Designing a minibinder for a MoaD/ThiS family protein

How can a helical binder cover the nonpolar side chains of a β-sheet while satisfying the charges and exposed backbone around them? This is the problem posed by our target, a MoaD/ThiS family protein from Candidatus Lokiarchaeota archaeon. Every structure and effect on binding here is a computed estimate, presumably reasonable but not measured.

Target sequence: MNIHTDPINSIRRLDMPKVRMKLLNMFRIDLGKKEVEYEGETMRDIISQFVEEHKDKIKPKLLDDGLLREENIILLNGRDIKYLDEYDTKVKEGDEIHLSIALGGG

Starting binder sequence: SREKRELDSLHEQAKAAETVDELLPILEQFDDVQIRMMKKGMPITKADRGKMAFAIRKTLRFNKELALADQ

Predicted complex (target, then binder):
Amino acid sequence: MNIHTDPINSIRRLDMPKVRMKLLNMFRIDLGKKEVEYEGETMRDIISQFVEEHKDKIKPKLLDDGLLREENIILLNGRDIKYLDEYDTKVKEGDEIHLSIALGGG
Amino acid sequence: SREKRELDSLHEQAKAAETVDELLPILEQFDDVQIRMMKKGMPITKADRGKMAFAIRKTLRFNKELALADQ
């Protein structure tokens, strides 16, 4: 009988905020998902995980260096991060993000 | 079509929304309709999606201007 114990792997990330990300418009349509979740401390942490996980389904024109181009609409609790600290904006447990693409003026 | 009328109604609701909190469920419903249209093989248009993105931007810009009103 093999006993498997690894106390180092039992360390929990209790201080890592968990954030829900709700997808709108072409993000929702192209990924076929309404919502995803990530843990992280900043919008950069959250958005970079989203891009890394889904980059094969995100149109390249929406991406910029592992993040989303600034023309996209990125809301944290209903506020556009352009009016916060952008990707340096801190998140907290239970925060809600909405992503939508910006379709240029027509 | 019934779907087109639903999209038009949601677009009017989005134009009337005064806060982002009012707007977000309308945007979600708009996507619901477009996904149903796609499953039926109906065309969805870039212009319709652009109208909702414009509604979001308009609401966000207006609320920022109110926050800056005491300058």
């Amino acid at each position: 009988m093999n006993i498997h114990t690894d106390p180092i792997n039992s360390i929990r990330r209790l201080d890592m905020p968990k954030v829900r990300m709700k997808l709108l418009n072409m993000f929702r349509i192209d990924l076929g998902k309404k919502e995803v979740e990530y843990e992280g401390e900043t919008m950069r942490d959250i958005i970079s995980q989203f891009v890394e996980e889904h980059k094969d389904k995100i149109k390249p024109k929406l991406l910029d260096d592992g993040l989303l181009r600034e023309e996209n609409i990125i809301l944290l609790n209903g506020r556009d991060i352009k009016y916060l600290d952008e990707y340096d904006t801190k998140v907290k447990e239970g925060d809600e993000i909405h992503l939508s693409i910006a379709l240029g003026g027509g | 079509s019934r779907e087109k009328r639903e999209l038009d109604s949601l677009h009017e609701q989005a134009k009337a929304a005064e806060t982002v909190d009012e707007l977000l469920p309308i945007l979600e419903q708009f996507d619901d309709v477009q996904i149903r249209m796609m499953k039926k093989g109906m065309p969805i248009t870039k212009a319709d999606r652009g109208k909702m993105a414009f509604a979001i931007r308009k609401t966000l810009r207006f609320n920022k201007e109110l926050a800056l009103a005491d300058q």

The binder has 71 residues. Its helix 2 lies against target L24, R28, I29 and H98, while helix 3 crosses target strand residues I73 and L75 toward the loop bearing D80 and Y83. Mutations are always in the binder, and each variant is compared with the parent, the best design so far.

Problem: Is binding to the target preserved in the K46W+R57F+K64V variant?

Solution: No, predicted binding is reduced, and the parent stays. In helix 3, phenylalanine 57 meets target L103 where arginine met I73. Position 64 still touches target Y83, and 46 remains outside the interface. Each mutation removes a positive charge, but the contacts identify no clear cause.

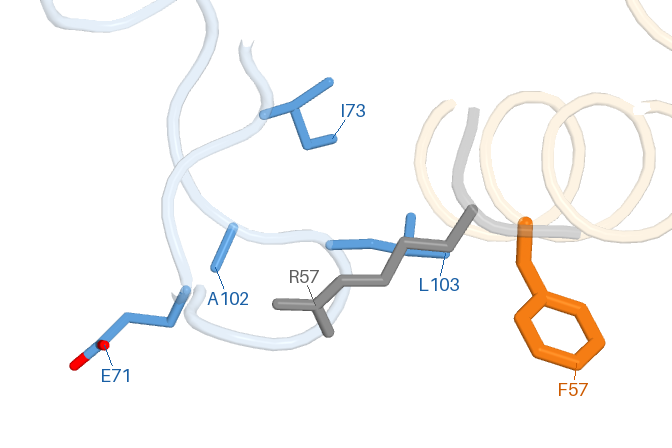
R57F near target I73 and L103, with the old side chain gray, the new one orange and target residues blue. Dashes in these pictures mark polar contacts in a single prediction; the discussion ignores those that don't recur across predictions.

Problem: What's the binding verdict on L60F?

Solution: Favorable: binding is predicted to strengthen, and this becomes the parent. The helix 3 leucine rests on target L75 and D80, whereas phenylalanine only grazes D80, K82 and Y83. The binder shifts, however, and its E28 gains a salt bridge to target K22 and a hydrogen bond to H98. The benefit may come from this repositioning.

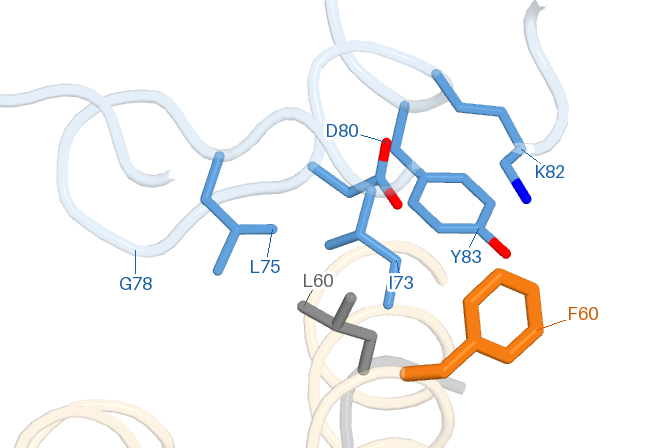
L60F beside target L75, D80, K82 and Y83.

Problem: Is it true that L24Y+A53K+I56V would leave binding unaffected?

Solution: No, modelled binding drops sharply. On helix 2, tyrosine 24 trades leucine's contact with target H98 for L75 and G78, while binder V20 loses G78 and binder E28 loses its bond to H98. Positions 53 and 56 show no change in contacts, so crowding by the ring is a plausible, unproven cause.

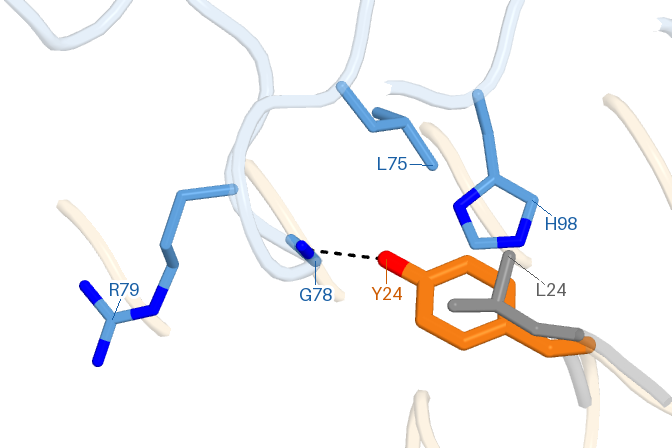
L24Y among target L75, G78 and H98.

Problem: Give me a call on L24W+L27N+L66R: keep, cut, or indifferent?

Solution: Cut; predicted binding worsens greatly. Tryptophan spreads from target H98 onto L24 and L75, but binder E28 loses its links to target K22 and H98. Polar asparagine 27 gives up leucine's hydrophobic contact with target L24. Arginine 66 leaves target R79, a like charge, and merely brushes N77. Any of these could contribute.

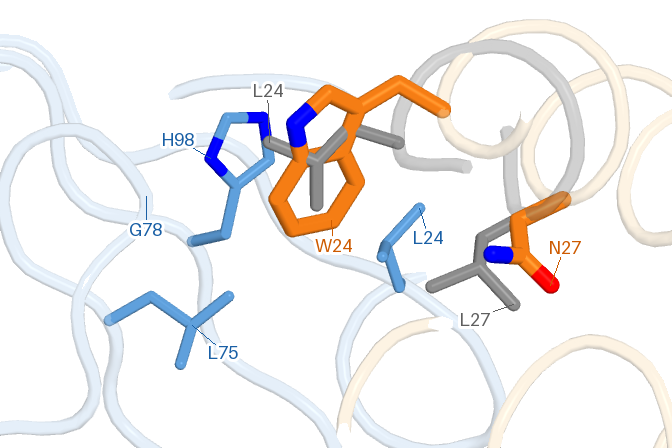
L24W+L27N near target L24, L75 and H98.

Problem: Should we expect L24N+E28L+D31E to boost binding?

Solution: No, expect a steep decline. In the parent, binder L24 touches target H98, binder E28 pairs with target K22, and binder D31 hydrogen-bonds to the backbone of target N25. The variant cannot be placed reliably, so we can only infer that changing polarity and reach together spoils the fit of helix 2.

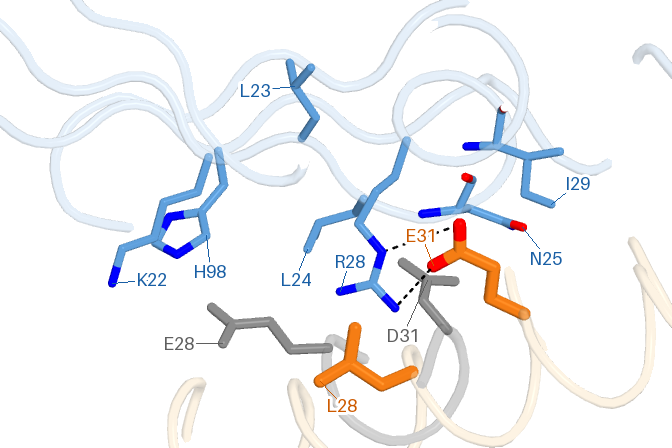
E28L+D31E near target K22, N25, R28 and H98.

Problem: Does D31L+D32M+R57Y preserve binding?

Solution: No, computed binding is greatly reduced. Leucine 31 still lies against target L24 and R28 but cannot make aspartate's hydrogen bond to the N25 backbone. Methionine 32 forfeits the salt bridge to target R28, and tyrosine 57 loses arginine's contact with target L103. This polar edge probably needs polar partners.

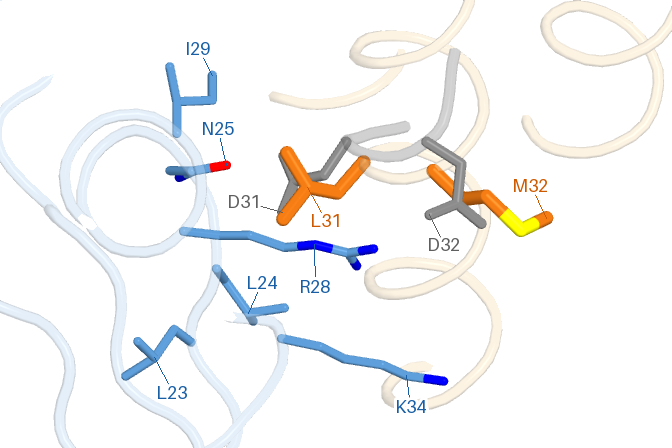
D31L+D32M beside target L24, N25 and R28.

Problem: What's the verdict on D32Q+R57V+K64G?

Solution: Unfavorable: predicted binding is much weaker, and no trustworthy arrangement of the complex emerges. The parent's side chains meet target R28, L103 and Y83, respectively. Glutamine cannot form a salt bridge, valine has little reach, and glycine tends to destabilize helices, so several explanations are possible.

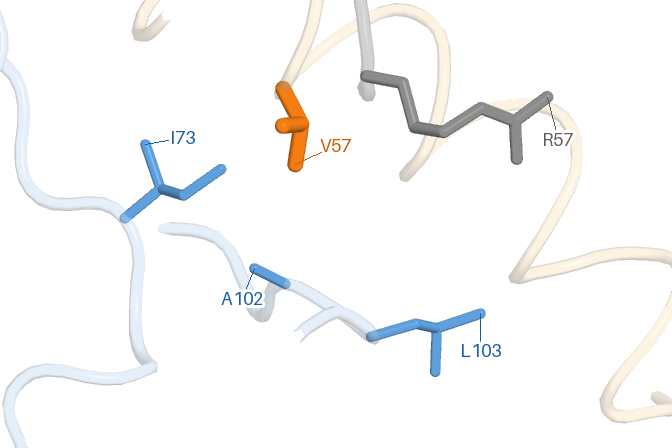
R57V near target I73, A102 and L103.

Problem: Is it true that V20W would leave binding unaffected?

Solution: No, predicted binding drops. Valine on helix 2 touches target G78, and tryptophan adds L75 and H98. Yet binder E28 loses its hold on target K22, L24 and H98. A large ring apparently can cost its neighbors more than it contributes.

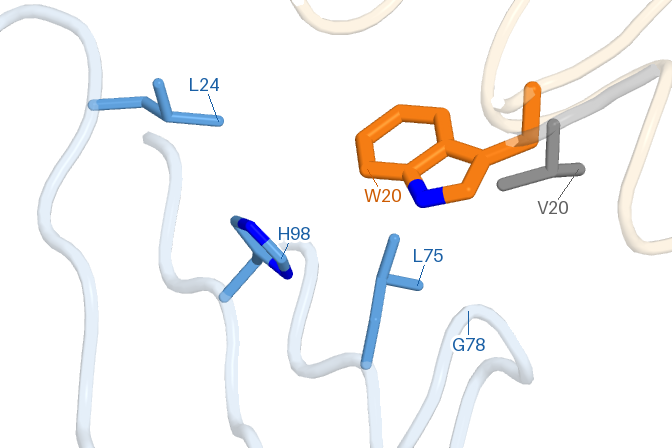
V20W among target L75, G78 and H98.

Problem: Your call on N63A: keep, cut, or indifferent?

Solution: Keep; modelled binding improves, and N63A joins L60F in the parent. The helix 3 asparagine hydrogen-bonds to the backbone of target G78 and D80. Alanine instead nestles against target L75 and bonds to D80 backbone to backbone. Binder F60 also gains target I73 and L75, suggesting that a small side chain lets the helix seat more closely.

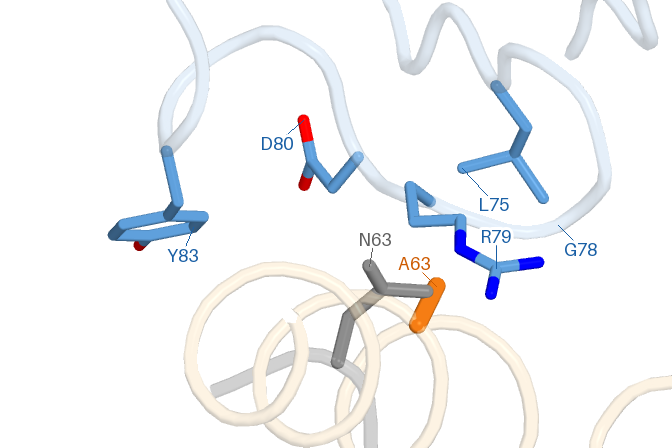
N63A beside target L75, G78 and D80.

Problem: Should we expect A63Q to boost binding?

Solution: No, expect a decline. Glutamine restores side-chain bonds to the backbone of target G78 and D80, but the bond between backbones disappears. Binder F60, K64 and A67 lose target L75, Y83 and R79, respectively. Both amides fare worse than alanine, which points to limited space.

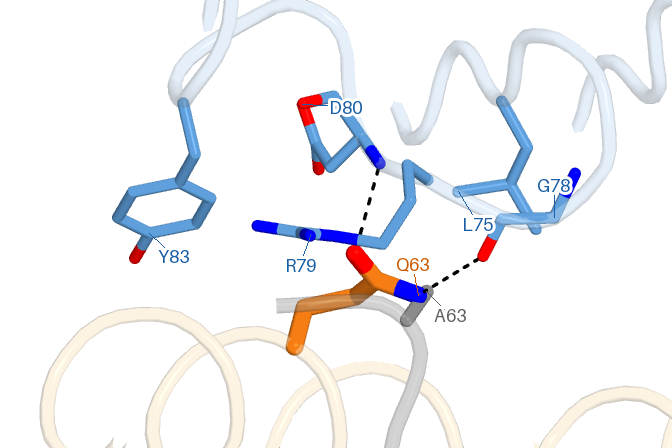
A63Q among target G78, R79, D80 and Y83.

Problem: Is binding preserved in the F60V+K64W+A67L variant?

Solution: No, it is predicted to fall a long way. Valine 60 retains target I73 but loses L75 and S100. Positions 64 and 67 still meet target Y83, though 67 loses R79 and L84. Binder A63 also loses its backbone bond to target D80, so added bulk may lift the end of helix 3.

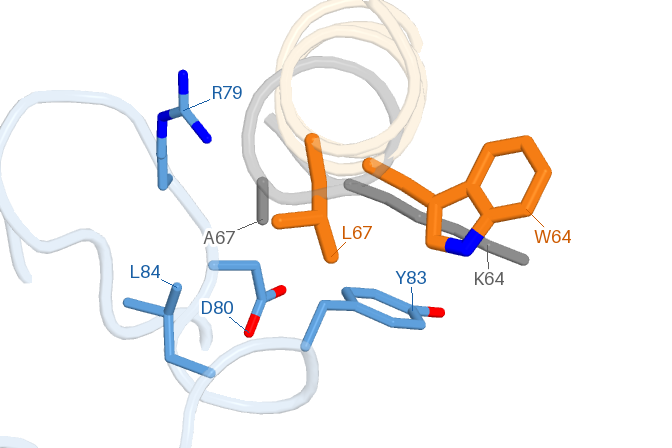
K64W+A67L near target R79, Y83 and L84.

Problem: What's the binding verdict on L66A?

Solution: Indifferent: no real change is predicted, and the parent stays. Alanine touches target R79 as leucine does, suggesting that the longer side chain adds little near the end of helix 3.

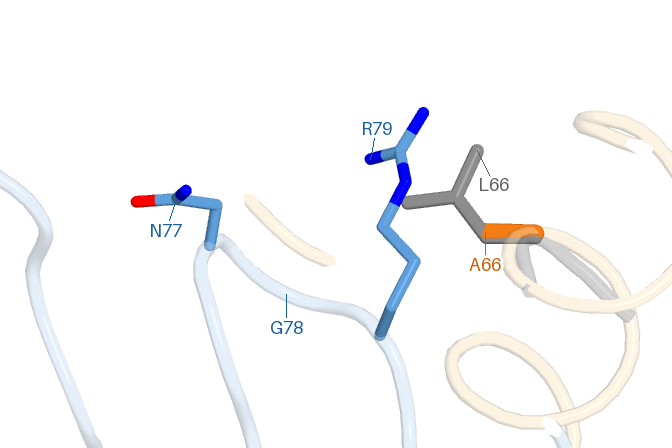
L66A beside target N77, G78 and R79.

Problem: Is it true that Q34S+I35D+F60Y would leave binding unaffected?

Solution: No, computed binding drops. Serine 34 loses target I29, and aspartate 35 exchanges packing against target R28 and I29 for a salt bridge to R28. Tyrosine 60 hydrogen-bonds to target S100 and the I101 backbone but leaves L75. The new polar bonds may not repay the lost hydrophobic packing.

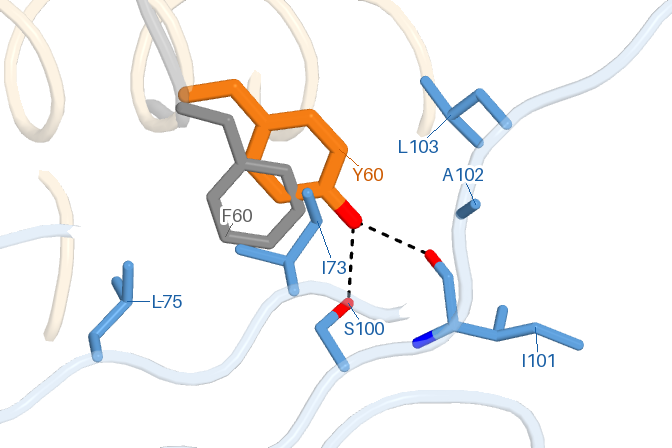
F60Y among target I73, L75, S100 and I101.

Problem: Give me a call on L66K: keep, cut, or indifferent?

Solution: Indifferent; predicted binding is flat, so leucine stays. Lysine still lies along target R79 and adds a hydrogen bond to the N77 backbone, but repulsion between the nearby positive charges may offset that gain.

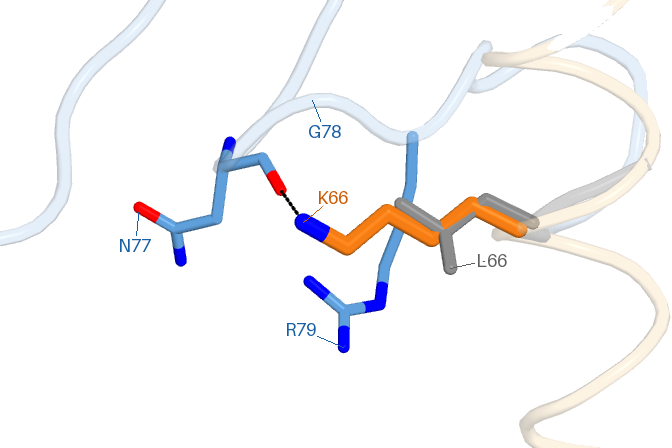
L66K beside target N77 and R79.

Problem: Should we expect G50Y+I56Q+F60L to boost binding?

Solution: Yes, a boost is predicted, and this becomes the parent. Where isoleucine 56 touches only target L103, glutamine also reaches I73 and hydrogen-bonds to S100 and the backbone of I101 and L103. Leucine 60 keeps target I73 but releases L75 and S100. Tyrosine 50 makes no lasting contact, though replacing glycine may steady helix 3. Glutamine is an attractive explanation, but no variant isolates it.

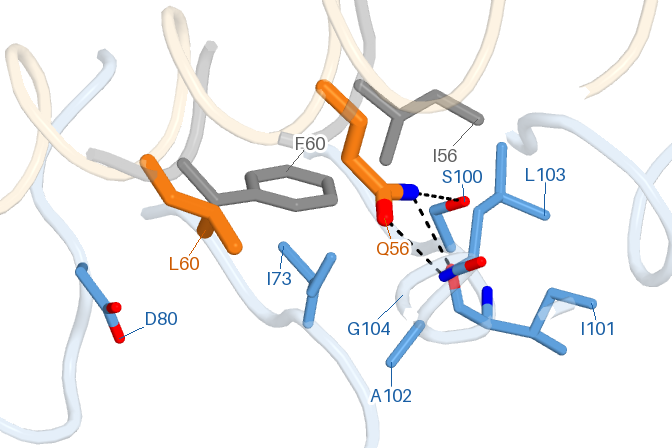
I56Q+F60L near target I73, S100, I101 and L103.

Problem: Is binding preserved in the D8A+F62L+L66I variant?

Solution: Yes, predicted binding is essentially preserved, and the parent stays. Position 8 in helix 1 and position 62 in helix 3 have no stable target partner before or after, while isoleucine 66 takes over leucine's contact with target R79.

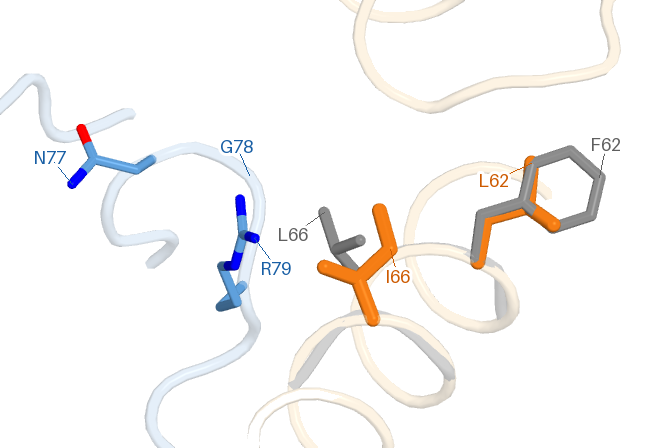
F62L+L66I with target N77, G78 and R79.

The best design overall differs from the start by G50Y+I56Q+N63A, with position 60 back at leucine, and is predicted to bind far better.

Final binder sequence: SREKRELDSLHEQAKAAETVDELLPILEQFDDVQIRMMKKGMPITKADRYKMAFAQRKTLRFAKELALADQ

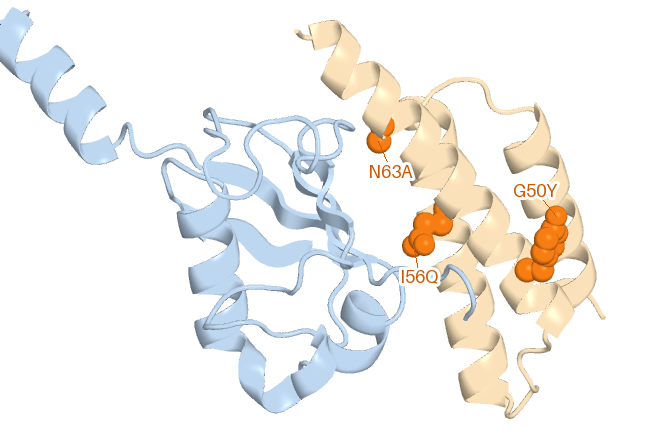
The final complex, with the target pale blue, the binder pale orange and side chains that differ from the start as orange spheres.

What, then, does this target want? On binder helix 2, the predictions favor moderate hydrophobic side chains: V20, L24 and L27 against target G78, H98 and L24, respectively, and I35 and M38 over target I29. Between them, they favor retaining the binder's acidic E28, D31 and D32, with D31 bonded to the target N25 backbone and D32 paired with target R28. Much of this evidence comes from combined mutations.

On helix 3, the favored combination has glutamine 56 bonding to target S100 and the nearby backbone, a hydrophobic residue at 60 over target I73, and alanines at 63 and 67 against the target loop from R79 to L84. Binder position 66 tolerates varied chemistry. The predictions argue against large rings at binder positions 20 and 24, against stripping helix 2 of its acids or its packing, and against bulk where helix 3 meets that loop most closely.